Fitting a minibinder to an MGMT family protein

An arginine stands on a loop just beyond a short, largely nonpolar stretch of helix, offering both a positive charge and a long stem to lean on. It belongs to our target, an MGMT family protein from Verrucomicrobiales, and our binder has 67 residues. Every structure and outcome here comes from computation, with nothing measured at the bench.

The target sequence: MKAKPDPEPTDFQKTVYEAVRRIPAGKVSSYALIAAWIRRGSARTVGTALRHAPDDPTIPCHRVICSDGRVGGFGGEIDGPHVARKERLLRKEGVPFTGKGKVDPVAFM

The starting binder: QREPAKYFRINLEAMARIAARGQLDEEAREGIERAFTELFAEFYDYLDEADRQLFEEFMERLRRLRA

Predicted structure:
């Protein structure tokens, strides 16, 4: 048997990545909203799928954040260098933030 | 009143729009219902009576949606 450890993304993962591609620069969505859009899964399973996303610049995973406006990390982090990078990407794209460091509700698509 | 309730309302309204977009078979309805329920549970301690009533209205609309 050949040991080929890189399987194709699952059907669920592909569905998540396609939904995330529709988020335009300057806007965000939440893990829960993605689950609602694809009509499958949950905020948690969407988060897991995004942690495993391929290195593909057409999948803007950084535009998916917590429902309460916290940016969160690519790996589910609450804080740290990955959260800071994600925040910088969002600010570069023109996403507005509140004075408390959360993404402004107006940015939710 | 509180900032968390603004996020709850924005997400709830977006989910309701998503649910109204199209045909809902049973699996799709269950998935969207789960998302509504998870959102409500996440924000429960921050919601006033009006917010809770809004959630119930959206859940009722979801139950009436048909493909």
């Amino acid at each position: 048997m050949k040991a080929k450890p890189d399987p194709e993304p699952t059907d669920f993962q592909k569905t998540v990545y396609e939904a995330v591609r529709r988020i335009p620069a300057g806007k965000v969505s939440s893990y829960a909203l993605i689950a609602a859009w694809i009509r499958r899964g949950s905020a948690r399973t969407v988060g897991t799928a995004l942690r495993h996303a391929p290195d593909d610049p057409t999948i803007p995973c950084h535009r998916v954040i917590c429902s309460d406006g916290r940016v969160g990390g690519f790996g589910g982090e609450i804080d740290g260098p990955h959260v800071a990078r994600k925040e910088r990407l969002l600010r570069k794209e023109g996403v507005p933030f509140t004075g408390k460091g959360k993404v402004d509700p107006v940015a939710f698509m | 009143q509180r900032e968390p309730a603004k996020y709850f309302r924005i997400n709830l309204e977006a989910m309701a729009r998503i649910a109204a977009r199209g045909q809902l078979d049973e699996e799709a309805r269950e998935g969207i219902e789960r998302a509504f329920t998870e959102l409500f549970a996440e924000f429960y301690d921050y919601l006033d009576e009006a917010d809770r009533q809004l959630f119930e209205e959206f859940m009722e609309r979801l139950r009436r949606l048909r493909a």

That arginine is target Arg39. The site continues across Trp37, Ala36 and Leu33 to Ser30, Ser67 and Asp68, then Pro105 and Phe108. Replacements always refer to the binder, and each design is compared with the incumbent, the best so far.

We begin with Ile10→Asn + Asn11→Gln + Ala14→Lys + Glu38→Asp, which scores far below the start. No reliable bound structure emerges. Originally, Ile10 rests on target Phe108, Ala14 on Leu33, and Asn11 hydrogen-bonds to Ser30 and Ser67. Polar groups may suit those nonpolar contacts poorly, but no single replacement can be blamed.

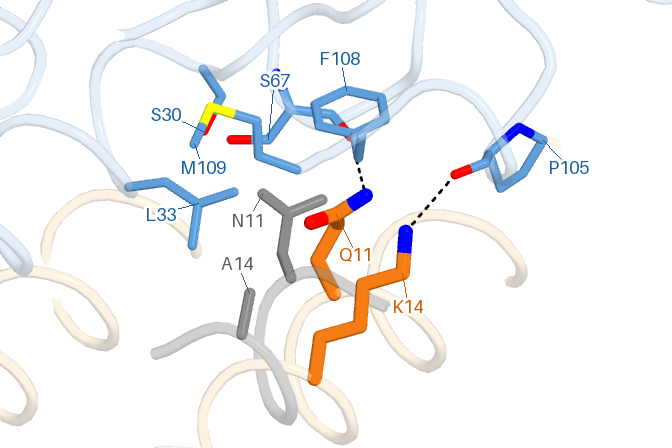
Asn11→Gln and Ala14→Lys near target Ser30, Leu33, Ser67 and Phe108, with old side chains gray, new ones orange and target residues blue. Each close-up shows one of several predicted models, with close polar atoms joined by dashes; only those that persist from model to model count as bonds in the text.

Arg21→Lys + Glu27→Asp is strongly disfavored by the calculation, again without a convincing complex. Both charges are preserved, and Glu27 has no lasting contact. Arg21 lies against target Trp37, so lysine may miss arginine's flat guanidinium group, though the pair leaves this unresolved.

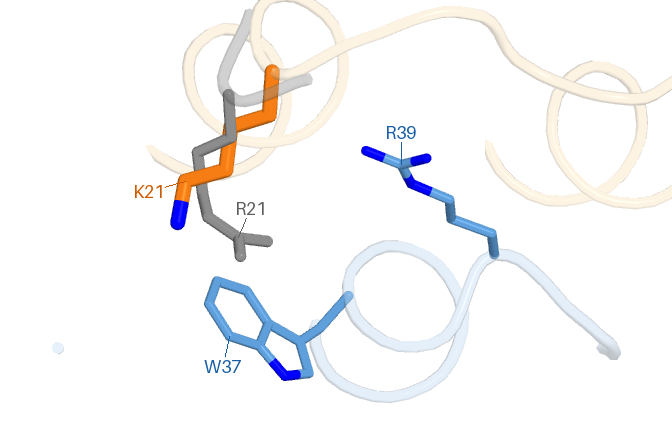
Arg21→Lys beside target Trp37 and Arg39.

Glu42→Phe is predicted to impair binding severely. The second-helix glutamate sits near target Asp68, so removing it should ease repulsion, yet the binder finds no dependable placement. Perhaps a bulky ring does not fit this polar edge.

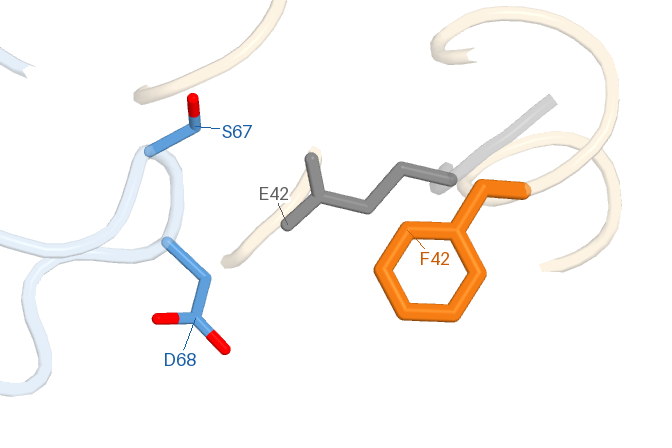
Glu42→Phe, laid onto the earlier design's pose, with target Ser67 and Asp68.

Leu39→Ile + Glu42→Asp scores below the incumbent. Where leucine grazes target Ser67, isoleucine packs on Ala32, and the shorter acid no longer approaches Asp68. Meanwhile, binder Asn11 loses its packing on target Leu33, which may outweigh those changes.

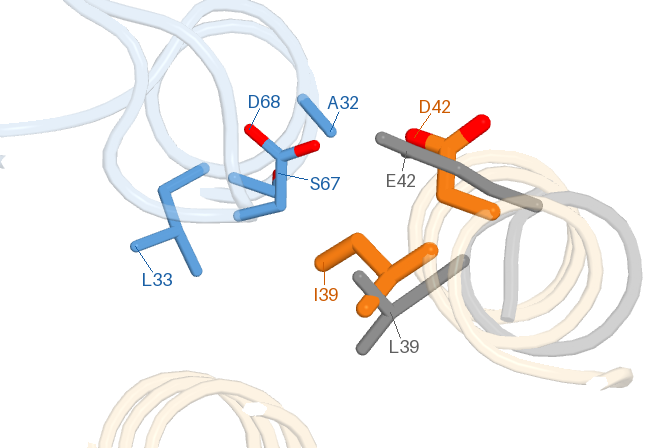
Leu39→Ile and Glu42→Asp with target Ala32, Leu33, Ser67 and Asp68.

The calculation disfavors Phe43→His. Both rings lie against target Ser67 and Asp68, so the contacts do not explain the drop. The larger, less polar ring may simply pack better.

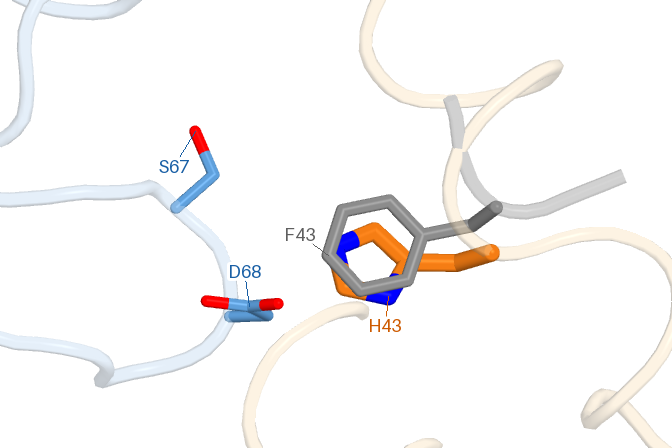
Phe43→His against target Ser67 and Asp68.

Ile10→Thr + Leu39→Phe scores far below the incumbent. Threonine only brushes target Phe108, which isoleucine covers, while the new phenylalanine settles on Ser67. Some contacts appear, including packing on target Ala36, but binder Phe43 leaves Ser67, Tyr7 leaves target Lys102, and Glu3 loses its salt bridge to target Lys100. That end of the interface seems to loosen.

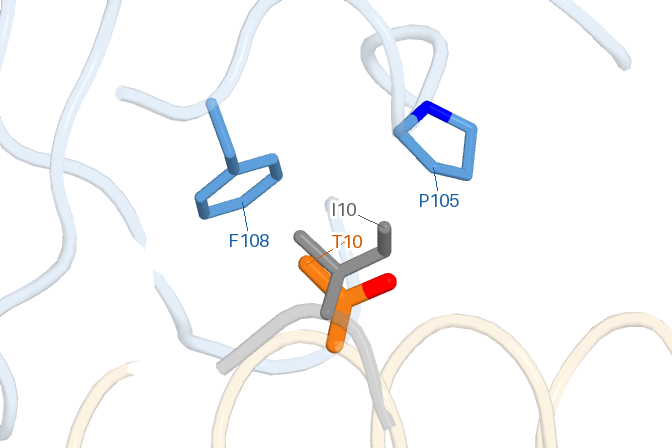
Ile10→Thr near target Pro105 and Phe108.

Ile32→Phe is predicted to improve binding and becomes the incumbent. On the second helix, isoleucine reaches only target Arg39, whereas phenylalanine spans both Arg39 and Ala36. An aromatic face is a plausible partner for an arginine and a small methyl group. In the binder's loop, Gln23 gains a backbone hydrogen bond to Arg39 as Leu24 eases away.

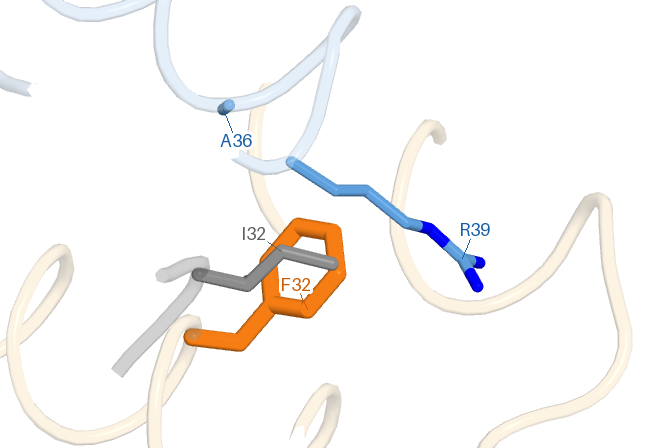
Ile32→Phe with target Ala36 and Arg39.

With Asn11→Asp, predicted binding is greatly impaired, and no trustworthy complex forms. The first-helix asparagine hydrogen-bonds to target Ser30 and the Ser67 backbone while touching Leu33. Aspartate has nearly the same shape but cannot donate a hydrogen bond, and its charge is probably costly to bury.

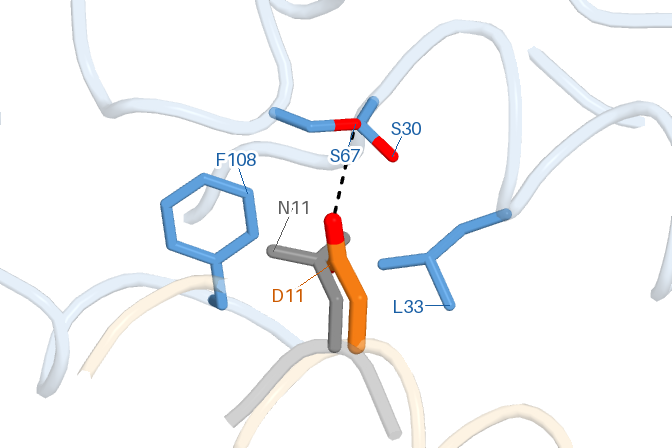
Asn11→Asp among target Ser30, Leu33, Ser67 and Phe108.

Leu24→Arg + Glu42→Asp is heavily disfavored. The old residues lightly touch target Arg39 and Ser67, respectively, and neither new one holds a contact. Binder Met15 also leaves target Leu33, and the Gln23 hydrogen bond disappears. Added positive charge near Arg39 could contribute, but the replacements are not separated.

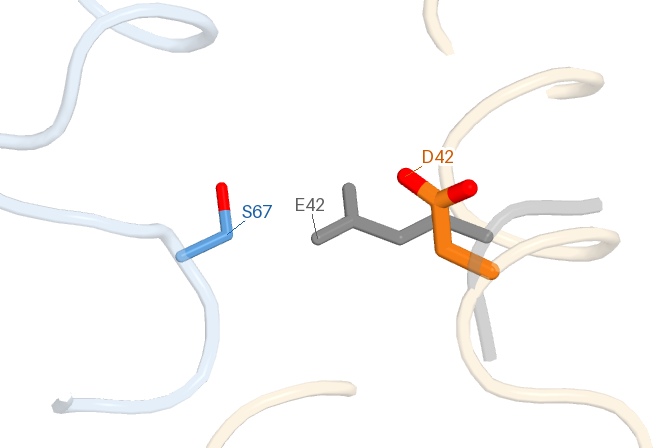
Glu42→Asp near target Ser67.

Phe32→Ala scores far below the incumbent. Alanine reaches neither target Ala36 nor Arg39, and binder Leu24 returning to Arg39 does not compensate. The order of phenylalanine, isoleucine and alanine suggests that this position rewards filling the space.

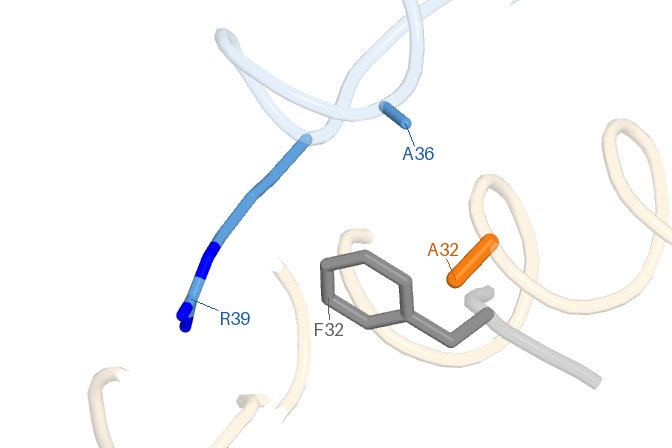
Phe32→Ala with target Ala36 and Arg39.

Lys6→Arg + Asn11→His is favored by the calculation, and both replacements are carried forward. Lysine just touches target Pro105, while arginine packs on it and forms a salt bridge with Asp104. Histidine gives up the Ser67 backbone bond but keeps the Ser30 hydrogen bond, packing against Ser30, Leu33, Ser67 and Phe108. A polar ring seems suited to this mixed surface, although either replacement could supply the gain.

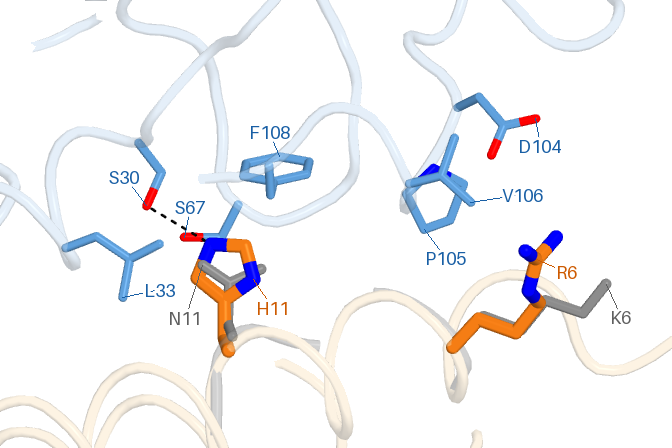
Lys6→Arg and Asn11→His with target Ser30, Leu33, Ser67, Asp104, Pro105 and Phe108.

Tyr7→Leu + Phe43→His is predicted to impair binding sharply. Tyrosine lies among target Asp68, Gly69, Lys102, Pro105 and Phe108 and hydrogen-bonds to the Val103 backbone. Leucine, shorter and without a hydroxyl, loses that bond along with Gly69 and Lys102. His43 misses Asp68, and the binder's Arg6 salt bridge breaks. Since His43 is already disfavored alone, leucine's share is uncertain.

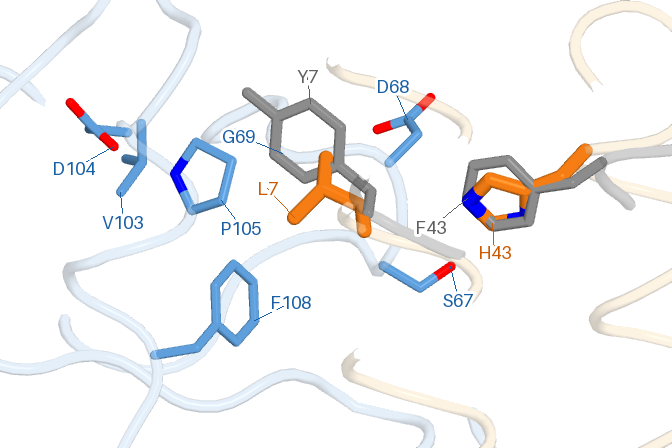
Tyr7→Leu and Phe43→His near target Ser67, Asp68, Gly69, Val103, Pro105 and Phe108.

Tyr7→Arg + Arg17→Lys + Ala19→Leu + Gln23→Glu scores far below the incumbent, with no credible bound arrangement. Arg17 and Ala19 only skim the target, and Gln23 bonds to Arg39 through the backbone. The extensively packed tyrosine is therefore the likeliest loss, though that remains an inference.

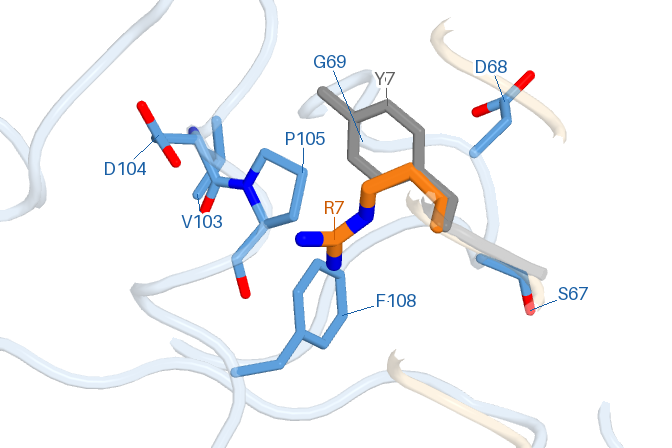
Tyr7→Arg, laid onto the earlier design's pose, near target Asp68, Gly69, Val103, Pro105 and Phe108.

The calculation strongly disfavors Gly22→Arg. The loop glycine hardly meets target Arg39, whereas arginine packs on it and hydrogen-bonds to the Trp37 backbone, bringing like charges together. Binder Ile18 loses its backbone bond to Arg39, Phe32 loses its packing there, and Arg21 leaves Trp37. The new contacts appear to displace more useful ones.

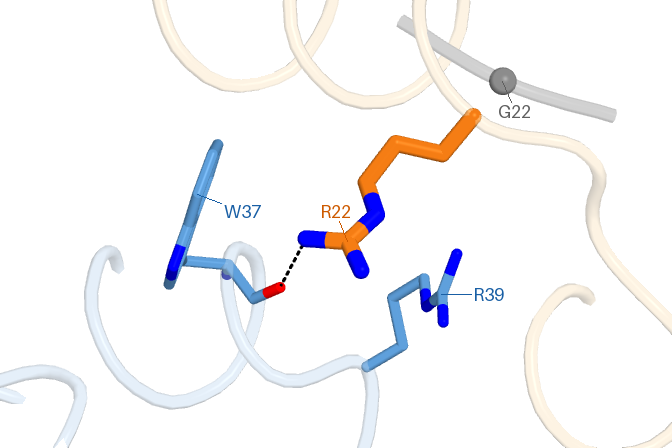
Gly22→Arg beside target Trp37 and Arg39.

Met15→Ile + Gly22→Arg + Ala28→Glu + Gly31→Val scores above the incumbent and takes its place. Position 15 trades target Ala32 for Leu33 and Ala36, a nonpolar patch that suits isoleucine. Glutamate forms a salt bridge with target Arg39, which alanine scarcely reaches, and valine adds packing on Arg39 and Arg40 where glycine offers none. Binder Arg34 also bonds to the target Gly41 backbone. Arg22 still faces a like charge, which Glu28 may offset, so its inclusion does not show that it helps.

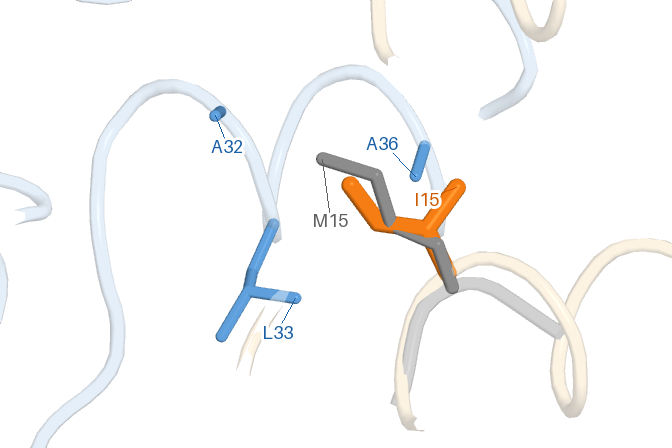
Met15→Ile with target Ala32, Leu33 and Ala36.

Glu28→Leu is predicted to impair binding greatly. Leucine still packs on target Arg39 but cannot form the salt bridge. Binder Ile18 loses its backbone bond, Arg21 leaves target Trp37, and Val31 leaves Arg40. This single replacement suggests that the negative charge steadies the whole region, at least with Arg22 present.

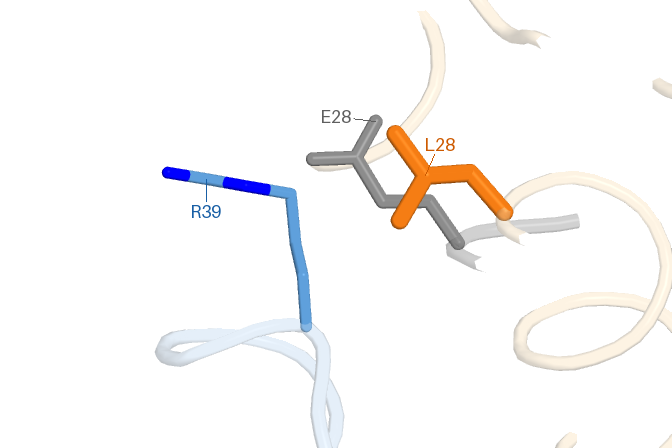
Glu28→Leu against target Arg39.

Tyr7→Arg + Ala19→Leu scores far below the incumbent. Arginine hydrogen-bonds to the backbones of target Asp68 and Val103, but loses Gly69 and Phe108 and puts positive charge beside Lys102. Leu19 makes no lasting contact, and binder Arg6, Ile15 and Ile18 each lose an interaction. Extra hydrogen bonding apparently cannot replace the ring, though Leu19 may share the cost.

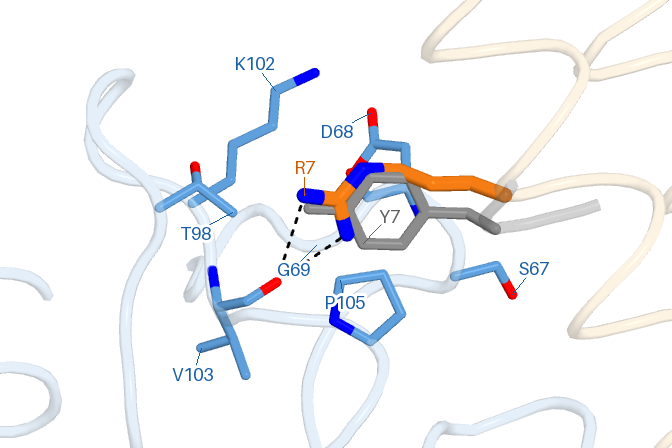
Tyr7→Arg near target Asp68, Gly69, Lys102, Val103 and Pro105.

The best design overall carries Lys6→Arg + Asn11→His + Met15→Ile + Gly22→Arg + Ala28→Glu + Gly31→Val + Ile32→Phe. It scores far above the start, and its interface is predicted with confidence.

Its sequence: QREPARYFRIHLEAIARIAARRQLDEEEREVFERAFTELFAEFYDYLDEADRQLFEEFMERLRRLRA

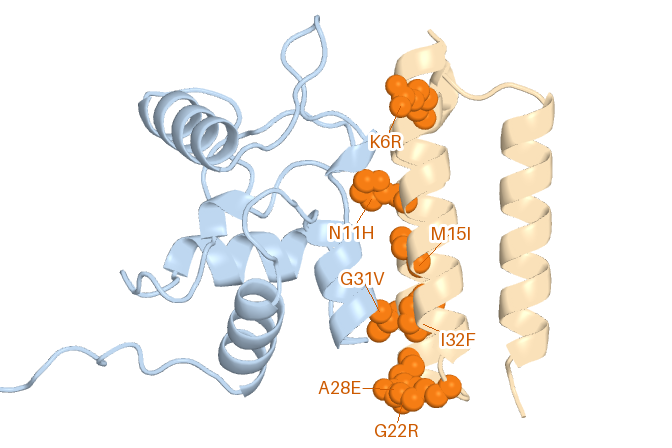
The whole final complex, with the target pale blue, the binder pale orange and side chains that differ from the start as orange spheres.

What, then, does this target want? Around its Arg39, the predictions favor an aromatic ring at binder position 32 and an acid at 28, the two preferences best supported by single replacements there. Nonpolar Ile15, Ile18 and Val31 complete that surface, with Arg21 on target Trp37. At the other end, they favor keeping Tyr7 and Phe43 and, as a pair, Arg6 facing target Asp104 with a hydrogen-bonding histidine at 11. They argue against a negative charge at 11, a tiny side chain at 32, phenylalanine at 42, and added positive charge beside target Arg39 without an acid to balance it.